Target, a hemerythrin HHE cation binding domain-containing protein from Nocardiopsaceae: MAKDAITLITRDHREMEKLFDRLENERDQRPALLDEVEAMFIAHSRAEEDEVYPVVVRTTGEVPQVRHSAEEHQEAEKLLGRLRECEPDSDTFDERLREFVDAVKHHVEEEESEILPALKRAVGAKRVTELGDAFSRRRAEELEKFDPASSSIPKQRLYEQARHLNVPNRSKMTKEELAEAVQEAKQH

Starting design, a 68-residue minibinder: DRREIREFLRMFAFYLKIVPPDEYEKLFEENYSYAKENMDLSPREERYVYRFMRYLVAIAEARYRREQ

Here is the predicted structure of the unmutated complex.
Amino acid sequence: MAKDAITLITRDHREMEKLFDRLENERDQRPALLDEVEAMFIAHSRAEEDEVYPVVVRTTGEVPQVRHSAEEHQEAEKLLGRLRECEPDSDTFDERLREFVDAVKHHVEEEESEILPALKRAVGAKRVTELGDAFSRRRAEELEKFDPASSSIPKQRLYEQARHLNVPNRSKMTKEELAEAVQEAKQH
Amino acid sequence: DRREIREFLRMFAFYLKIVPPDEYEKLFEENYSYAKENMDLSPREERYVYRFMRYLVAIAEARYRREQ
């Protein structure tokens, strides 16, 4: 089953849309769904920026369009961060969720109508498959940052390090917060 | 804020991937000027941003040479 970059990117877009529907409708699952959306969106965006977008530019010459697309990723990431900051069962969450979903849908529409067709016209099947491999590897690499089981240091071990270093509020920290706090404590 | 600086530097690194090397210095100057004018950087943060942007340009130049 050949997996070219355009097929893989489009598949992610459809999966994200399913997750958006669930976020809107499954209030009690919002924390877990938000974790899943963040992991997928970030991994997808980094893989496009690192492995696909440079090829789009080299083959089509469309620097402003690709730059704009990456800037839309950054804007959506900011909206996602603001969404993470508020209570999942709140009107503020509903408002920020709409803003985030609308930003991503707008980006997806532009990408699927302009960037991906231009890439398809510019490169041959072998190159699109090579891009699919590169996209998949980079995406998987980024996803590992969100998977506690595949991390080089499990959250439990970071928690124990934080405990030994007397890091305050460690029981309320995410794995990433623990890693940062432990790193800072060790430097002093 | 460390997050804002990281996001800025990541985007600058991305821009270096999509422009030709003869545009790197222009890109550096435009983005460094933007950062100084808009990000409320302390003198220490300005030096850090400057040094890291120079490092990113060096990486981009090395990558370009390998791909020749």

The binder lays its first helix across a helical surface of the target. There, the target's Tyr53, Pro54, Val57 and Ala70 offer nonpolar packing, among polar neighbors that include Arg46, Glu49, Asp50, Arg67, Glu71, Gln74 and Glu77. All structures and binding effects here are inferred by computation, not observed in experiments.

Each design modifies the working design, the best so far. Edited positions always belong to the binder, and the residues they touch belong to the target.

## Design 1: positions 17 and 19

The edits are Lys17Ile + Val19Ala. Lys17 forms a salt bridge with Asp50 and rests on Pro54, while Val19, in a loop, grazes Val63.

The pair is predicted to boost binding, and this becomes the working design. Ile17 keeps only the Pro54 contact, and Ala19 has no steady partner. The pose shifts, bringing the binder's Met11 against Glu71 and its Phe14 against Val66. Better packing may outweigh the lost salt bridge, though neither edit can be credited alone.

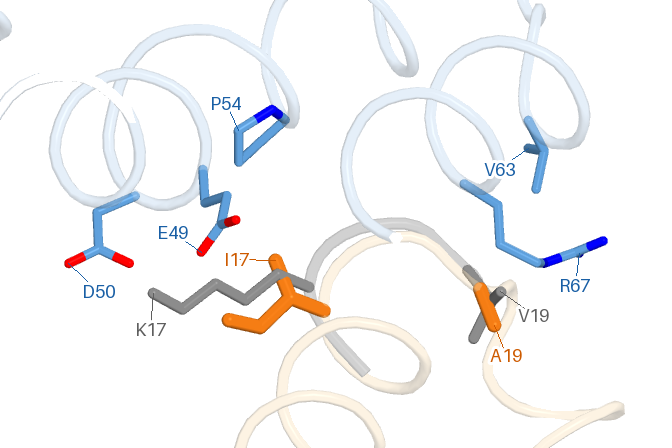
Lys17Ile + Val19Ala near the target's Asp50, Pro54 and Val63, with old side chains in gray, new ones in orange and target residues in blue. Here and below, any dashes link polar atoms that lie close in one sampled model; a bond that most other predictions lack is treated as absent in the text.

## Design 2: positions 7, 8, 10 and 14

Next comes Glu7Lys + Phe8Trp + Arg10Leu + Phe14Asn. Glu7 makes a backbone hydrogen bond with Gln74, which Phe8 brushes. Arg10 lies against Arg46 and pairs with Glu49 and Glu77, and Phe14 nestles among Glu49, Tyr53, Val66 and Ala70.

Predicted binding diminishes sharply, and the edits are dropped. No reliable pose emerges. Losing both the arginine's charge pairs and a central aromatic ring is a plausible cause.

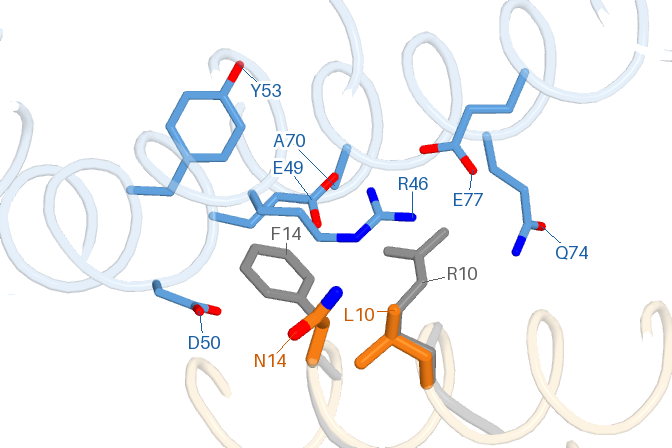
Arg10Leu and Phe14Asn, laid onto the earlier pose, near the target's Arg46, Glu49, Tyr53 and Glu77.

## Design 3: positions 8 and 18

In Phe8Met + Ile18Leu, one edit is at the fringe by Gln74, and the other replaces an isoleucine touching Val57, Val63 and Arg67.

These modest-looking edits are predicted to diminish binding greatly and are not kept. Met8 still brushes Gln74. Leu18 trades Val63 for Val66, while the binder's Phe14 loses Val66. Leucine's different branching may disturb the shared packing, but the edit at position 8 could also contribute.

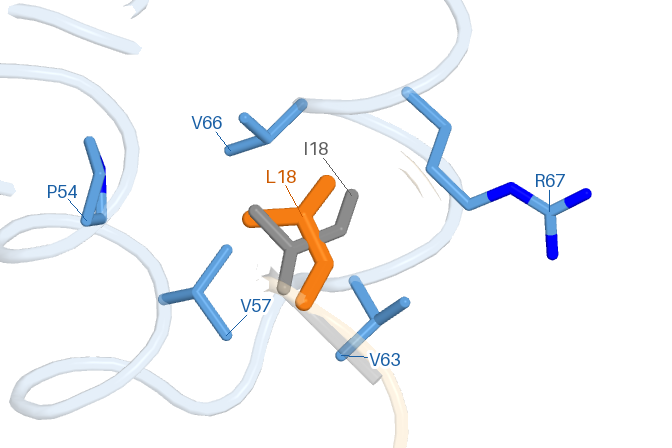
Ile18Leu among the target's Val57, Val63, Val66 and Arg67.

## Design 4: positions 2 and 11

Arg2Ala + Met11His changes an arginine with no steady partner and a methionine lying across Ala70, Glu71 and Gln74.

The model predicts greatly diminished binding, so the working design stands. The binder's placement becomes uncertain, leaving no contacts to show which edit is responsible.

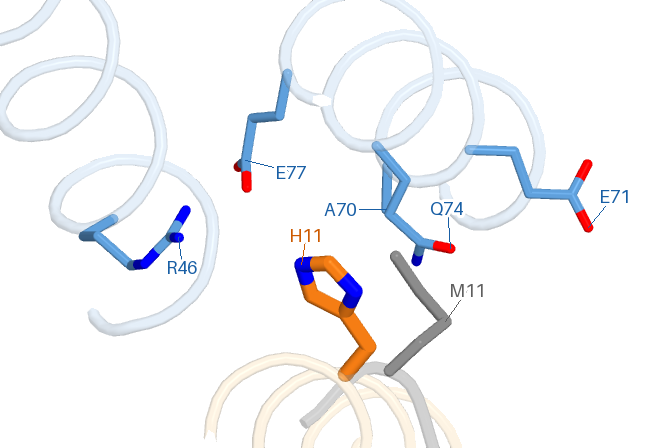
Met11His beside the target's Ala70, Glu71 and Gln74.

## Design 5: positions 7 and 26

The edits are Glu7Ile + Lys26Ala. Besides its backbone hydrogen bond with Gln74, Glu7 sits near the like-charged Glu77. Lys26, on the second helix, has no lasting target contact.

This pair is predicted to diminish binding and is set aside. Ile7 packs against Gln74, Glu77 and Lys78 without the hydrogen bond, and Ala26 stays out of contact. With a repulsion removed and packing added, the contacts do not readily explain the decline.

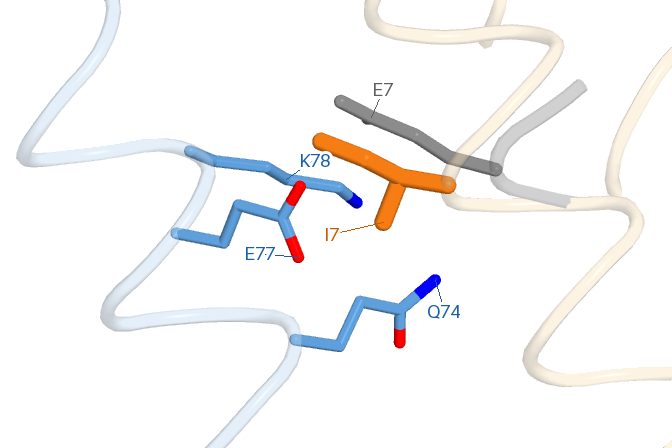
Glu7Ile next to the target's Gln74, Glu77 and Lys78.

## Design 6: positions 7, 8, 11 and 17

Glu7Met + Phe8Gln + Met11Thr + Ile17Leu alters three residues that meet Gln74, along with the isoleucine on Pro54.

Binding is predicted to diminish, and nothing carries forward. Met7 packs as Ile7 did, Leu17 keeps Pro54, and Gln8 loses contact. Thr11 only grazes Gln74, so it may be too short to cover Ala70 and Glu71 as methionine does.

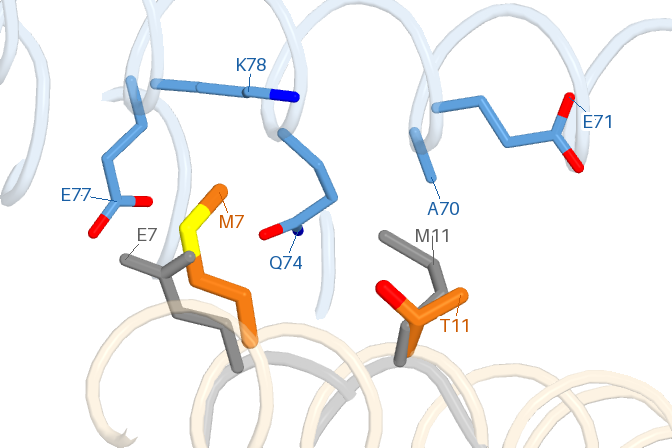
Glu7Met and Met11Thr along the target's Ala70, Glu71, Gln74, Glu77 and Lys78.

## Design 7: positions 7, 8, 11 and 15

Glu7Arg + Phe8Ser + Met11Leu + Tyr15Glu changes the same trio around Gln74. It also replaces Tyr15, which leans on Arg67 and Glu71 and hydrogen-bonds to the latter.

A steep drop in predicted binding rules this design out, and no dependable pose remains. A new glutamate near the target's Glu71 may be repelled, though any of the edits could contribute.

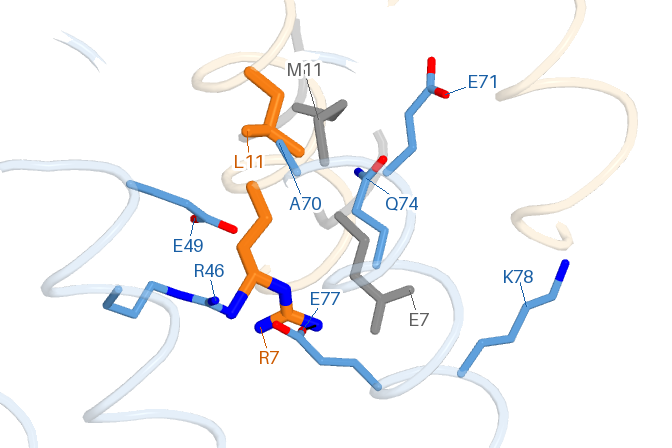
Met11Leu and Glu7Arg near the target's Ala70, Glu71, Gln74 and Glu77.

## Design 8: positions 7, 10, 14 and 18

Glu7Ala + Arg10Met + Phe14Tyr + Ile18Tyr runs along the contact face. The old residues supply the Gln74 hydrogen bond, the salt bridges to Glu49 and Glu77, and packing around Tyr53 and Val57.

Together the edits are predicted to diminish binding severely, and they are discarded. The model cannot settle on a pose. Two tyrosines may crowd the nonpolar patch, while methionine cannot replace arginine's charge.

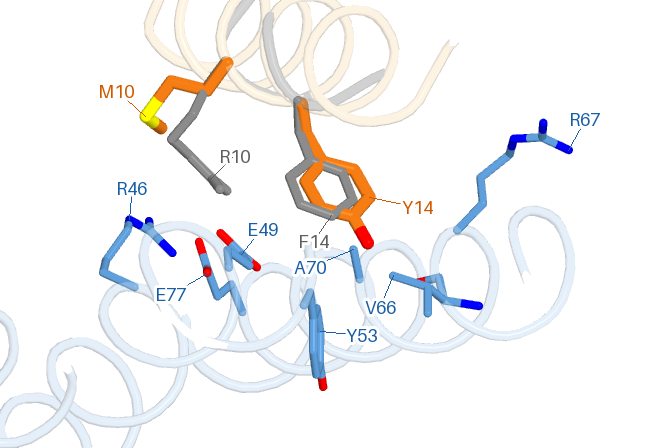
Arg10Met and Phe14Tyr, laid onto the earlier pose, near the target's Arg46, Glu49, Tyr53 and Glu77.

## Design 9: positions 7, 26, 32 and 34

In Glu7Gln + Lys26Glu + Tyr32Phe + Tyr34Trp, only Glu7 has a steady partner, Gln74. The rest lie on the second helix.

Predicted binding is essentially unchanged, and the working design stays. Gln7 preserves the backbone hydrogen bond, and the others remain out of contact. Removing the like charge beside Glu77 brings no evident gain in this combination.

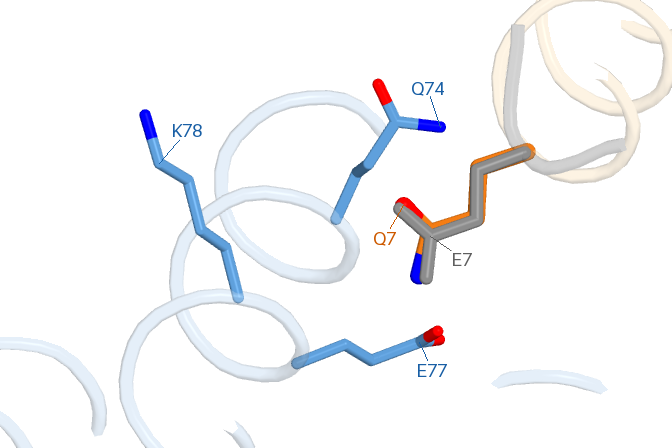
Glu7Gln beside the target's Gln74, Glu77 and Lys78.

## Design 10: positions 11 and 15

Met11Glu + Tyr15Asp replaces two residues that both touch Glu71 and between them cover Arg67, Ala70 and Gln74.

The change is predicted to diminish binding greatly and is rejected. No trustworthy pose is found. Two acids facing Glu71 probably add repulsion while giving up packing surface.

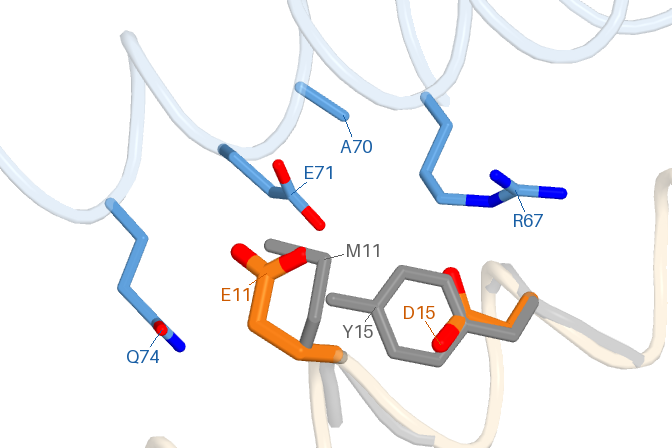
Met11Glu + Tyr15Asp, laid onto the earlier pose, by the target's Arg67, Ala70, Glu71 and Gln74.

## Design 11: positions 3 and 14

The edits are Arg3Gln + Phe14Tyr. Arg3 skims Gly81, and Phe14 sits among Glu49, Tyr53, Val66 and Ala70.

Again, predicted binding diminishes sharply, the pose is unresolved, and the edits are left behind. Both designs with Tyr14 fare this way, suggesting that its hydroxyl is poorly accommodated, although it is never tried alone.

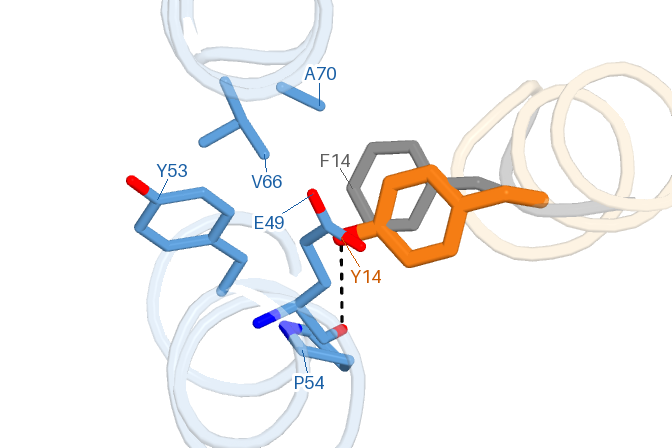
Phe14Tyr amid the target's Glu49, Tyr53, Val66 and Ala70.

## Design 12: positions 3 and 10

Arg3Lys + Arg10His replaces the arginine near Gly81 and the one bridging Glu49 and Glu77.

The prediction is for greatly diminished binding, so both arginines stay. Lys3 has no steady contact. His10 packs against Arg46 and hydrogen-bonds to it and to Glu49, but forms no salt bridge. A shorter, mostly neutral side chain seems a poor substitute among these acids.

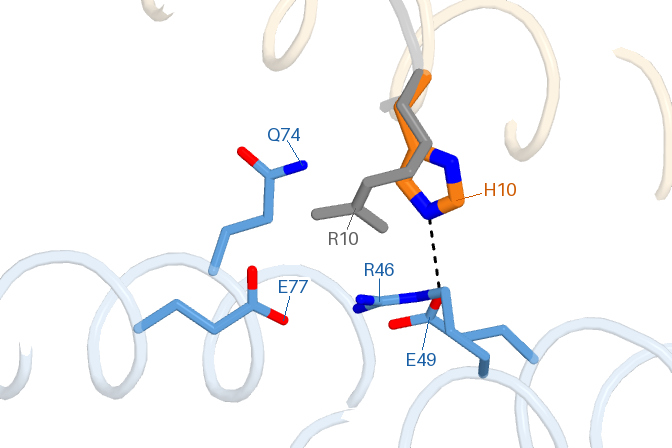
Arg10His near the target's Arg46, Glu49 and Glu77.

## Design 13: positions 7, 11, 15 and 66

Here the edits are Glu7Ile + Met11His + Tyr15Leu + Arg66Ala. Glu7, Met11 and Tyr15 line the target from Arg67 to Glu77, with hydrogen bonds to Gln74 and Glu71. The binder's Arg66, on its third helix, has no steady partner.

This combination is predicted to boost binding and becomes the working design. Ile7 packs against Gln74, Glu77 and Lys78, His11 takes over methionine's contacts, and Leu15 touches only Arg67. The binder's Arg3 gains a salt bridge with Glu38 and settles on Gly81, while its Arg10 loses Glu77.

Ile7 and His11 each appeared earlier in a design that lost ground, so their value seems to depend on the accompanying edits. Perhaps the smaller Leu15 lets them seat better, but no design isolates that effect.

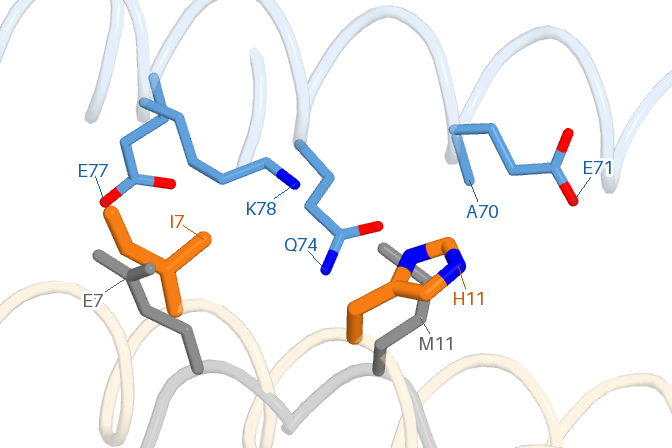
Met11His and Glu7Ile along the target's Ala70, Glu71, Gln74, Glu77 and Lys78.

## Design 14: positions 19 and 31

Ala19Val + Asn31Gln restores the starting valine in the loop and lengthens a side chain on the second helix. Neither old residue holds a steady contact.

Predicted binding gets a boost, and both edits join the working design. Val19 grazes Val63 and Gln31 grazes Arg67. Elsewhere on the binder, Glu4 pairs with Arg82, His11 hydrogen-bonds to Gln74, and Ile18 reaches Val66. The benefit may come from a subtle reseating more than from the two light contacts.

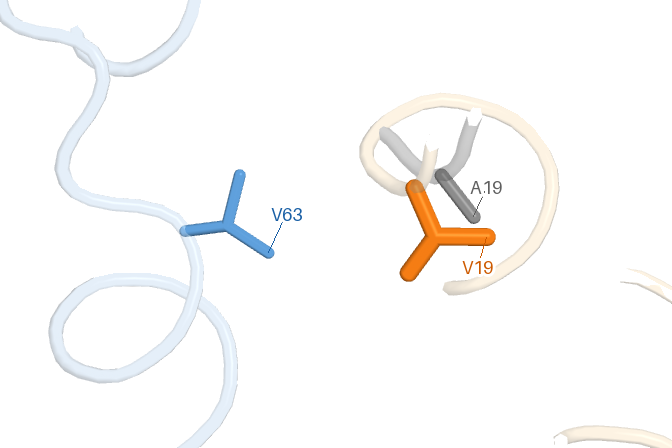
Ala19Val beside the target's Val63.

## Design 15: positions 7, 14, 15 and 34

The edits are Ile7Leu + Phe14Met + Leu15Asn + Tyr34Val. Ile7 covers Gln74, Glu77 and Lys78, Phe14 fills its site by Tyr53, and Leu15 rests on Arg67. Tyr34 now hydrogen-bonds to Lys78.

The set is predicted to diminish binding greatly and is not adopted. Leu7 keeps its partners, and Asn15 adds a hydrogen bond to Arg67. However, Met14 loses Tyr53 and Val66, Val34 loses Lys78, and the binder's Glu4 parts from Arg82. These losses likely outweigh the new bond.

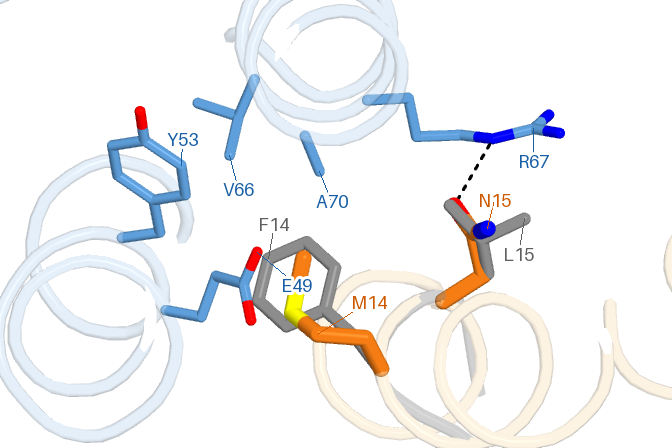
Phe14Met and Leu15Asn near the target's Tyr53, Val66, Arg67 and Ala70.

## Design 16: positions 11 and 27

In His11Ser + Leu27Glu, the histidine spans Ala70, Glu71 and Gln74, hydrogen-bonding to the last, and the leucine brushes Arg67.

Binding is predicted to diminish, leaving the working design as it is. Ser11 retains only Gln74, much like Thr11 earlier. Glu27 forms a salt bridge with Arg67, but the binder's Glu30 loses its own, and its Tyr34 loses Lys78. The design appears to exchange one charge pair for another while shedding packing.

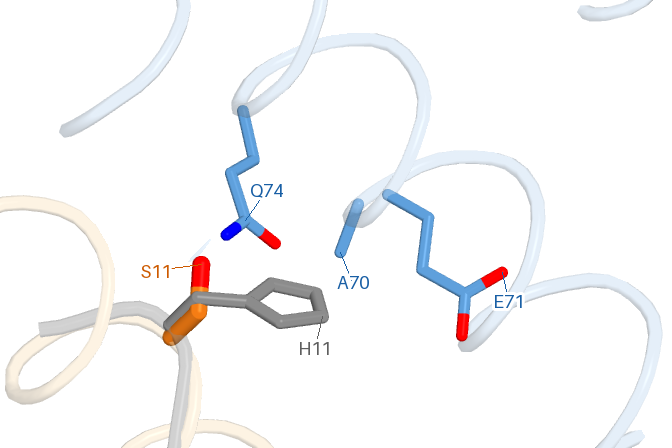
His11Ser beside the target's Ala70, Glu71 and Gln74.

## What the predictions favor

The best design overall is design 14, which is predicted to boost binding greatly over the start and has a confidently modelled interface. It carries Glu7Ile + Met11His + Tyr15Leu + Lys17Ile + Asn31Gln + Arg66Ala.

Final sequence: DRREIRIFLRHFAFLLIIVPPDEYEKLFEEQYSYAKENMDLSPREERYVYRFMRYLVAIAEARYRAEQ

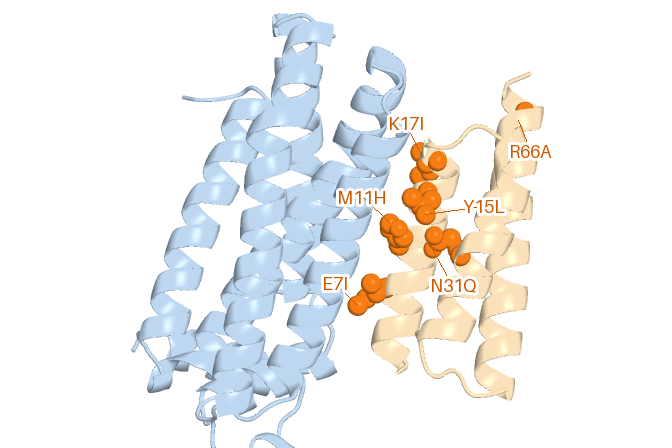
The final complex, with the target in pale blue, the binder in pale orange and side chains that differ from the start as orange spheres.

The binder's first helix carries most of the interface. The predictions favor phenylalanine at 14 against Tyr53, Val66 and Ala70, isoleucine at 18 against Val57, Val66 and Arg67, and a nonpolar residue at 17 on Pro54. They favor arginine at 10, within reach of the target's acids; in the final model it pairs with Asp50, despite the nearby Arg46 and Arg138.

Position 11 appears to need enough bulk to span Ala70, Glu71 and Gln74. Histidine serves there in company with Ile7, which covers Gln74, Glu77 and Lys78, and Leu15, which rests on Arg67. Around the edge, the binder's Arg3, Glu4, Glu30 and Tyr34 make polar links to the target's Glu85, Arg82, Arg67 and Lys78, respectively.

The predictions disfavor designs with acids facing Glu71, short side chains at 11, or replacements for Arg10, Phe14 or Ile18, even conservative ones. Because every edit came with others, these preferences are best read as favored combinations.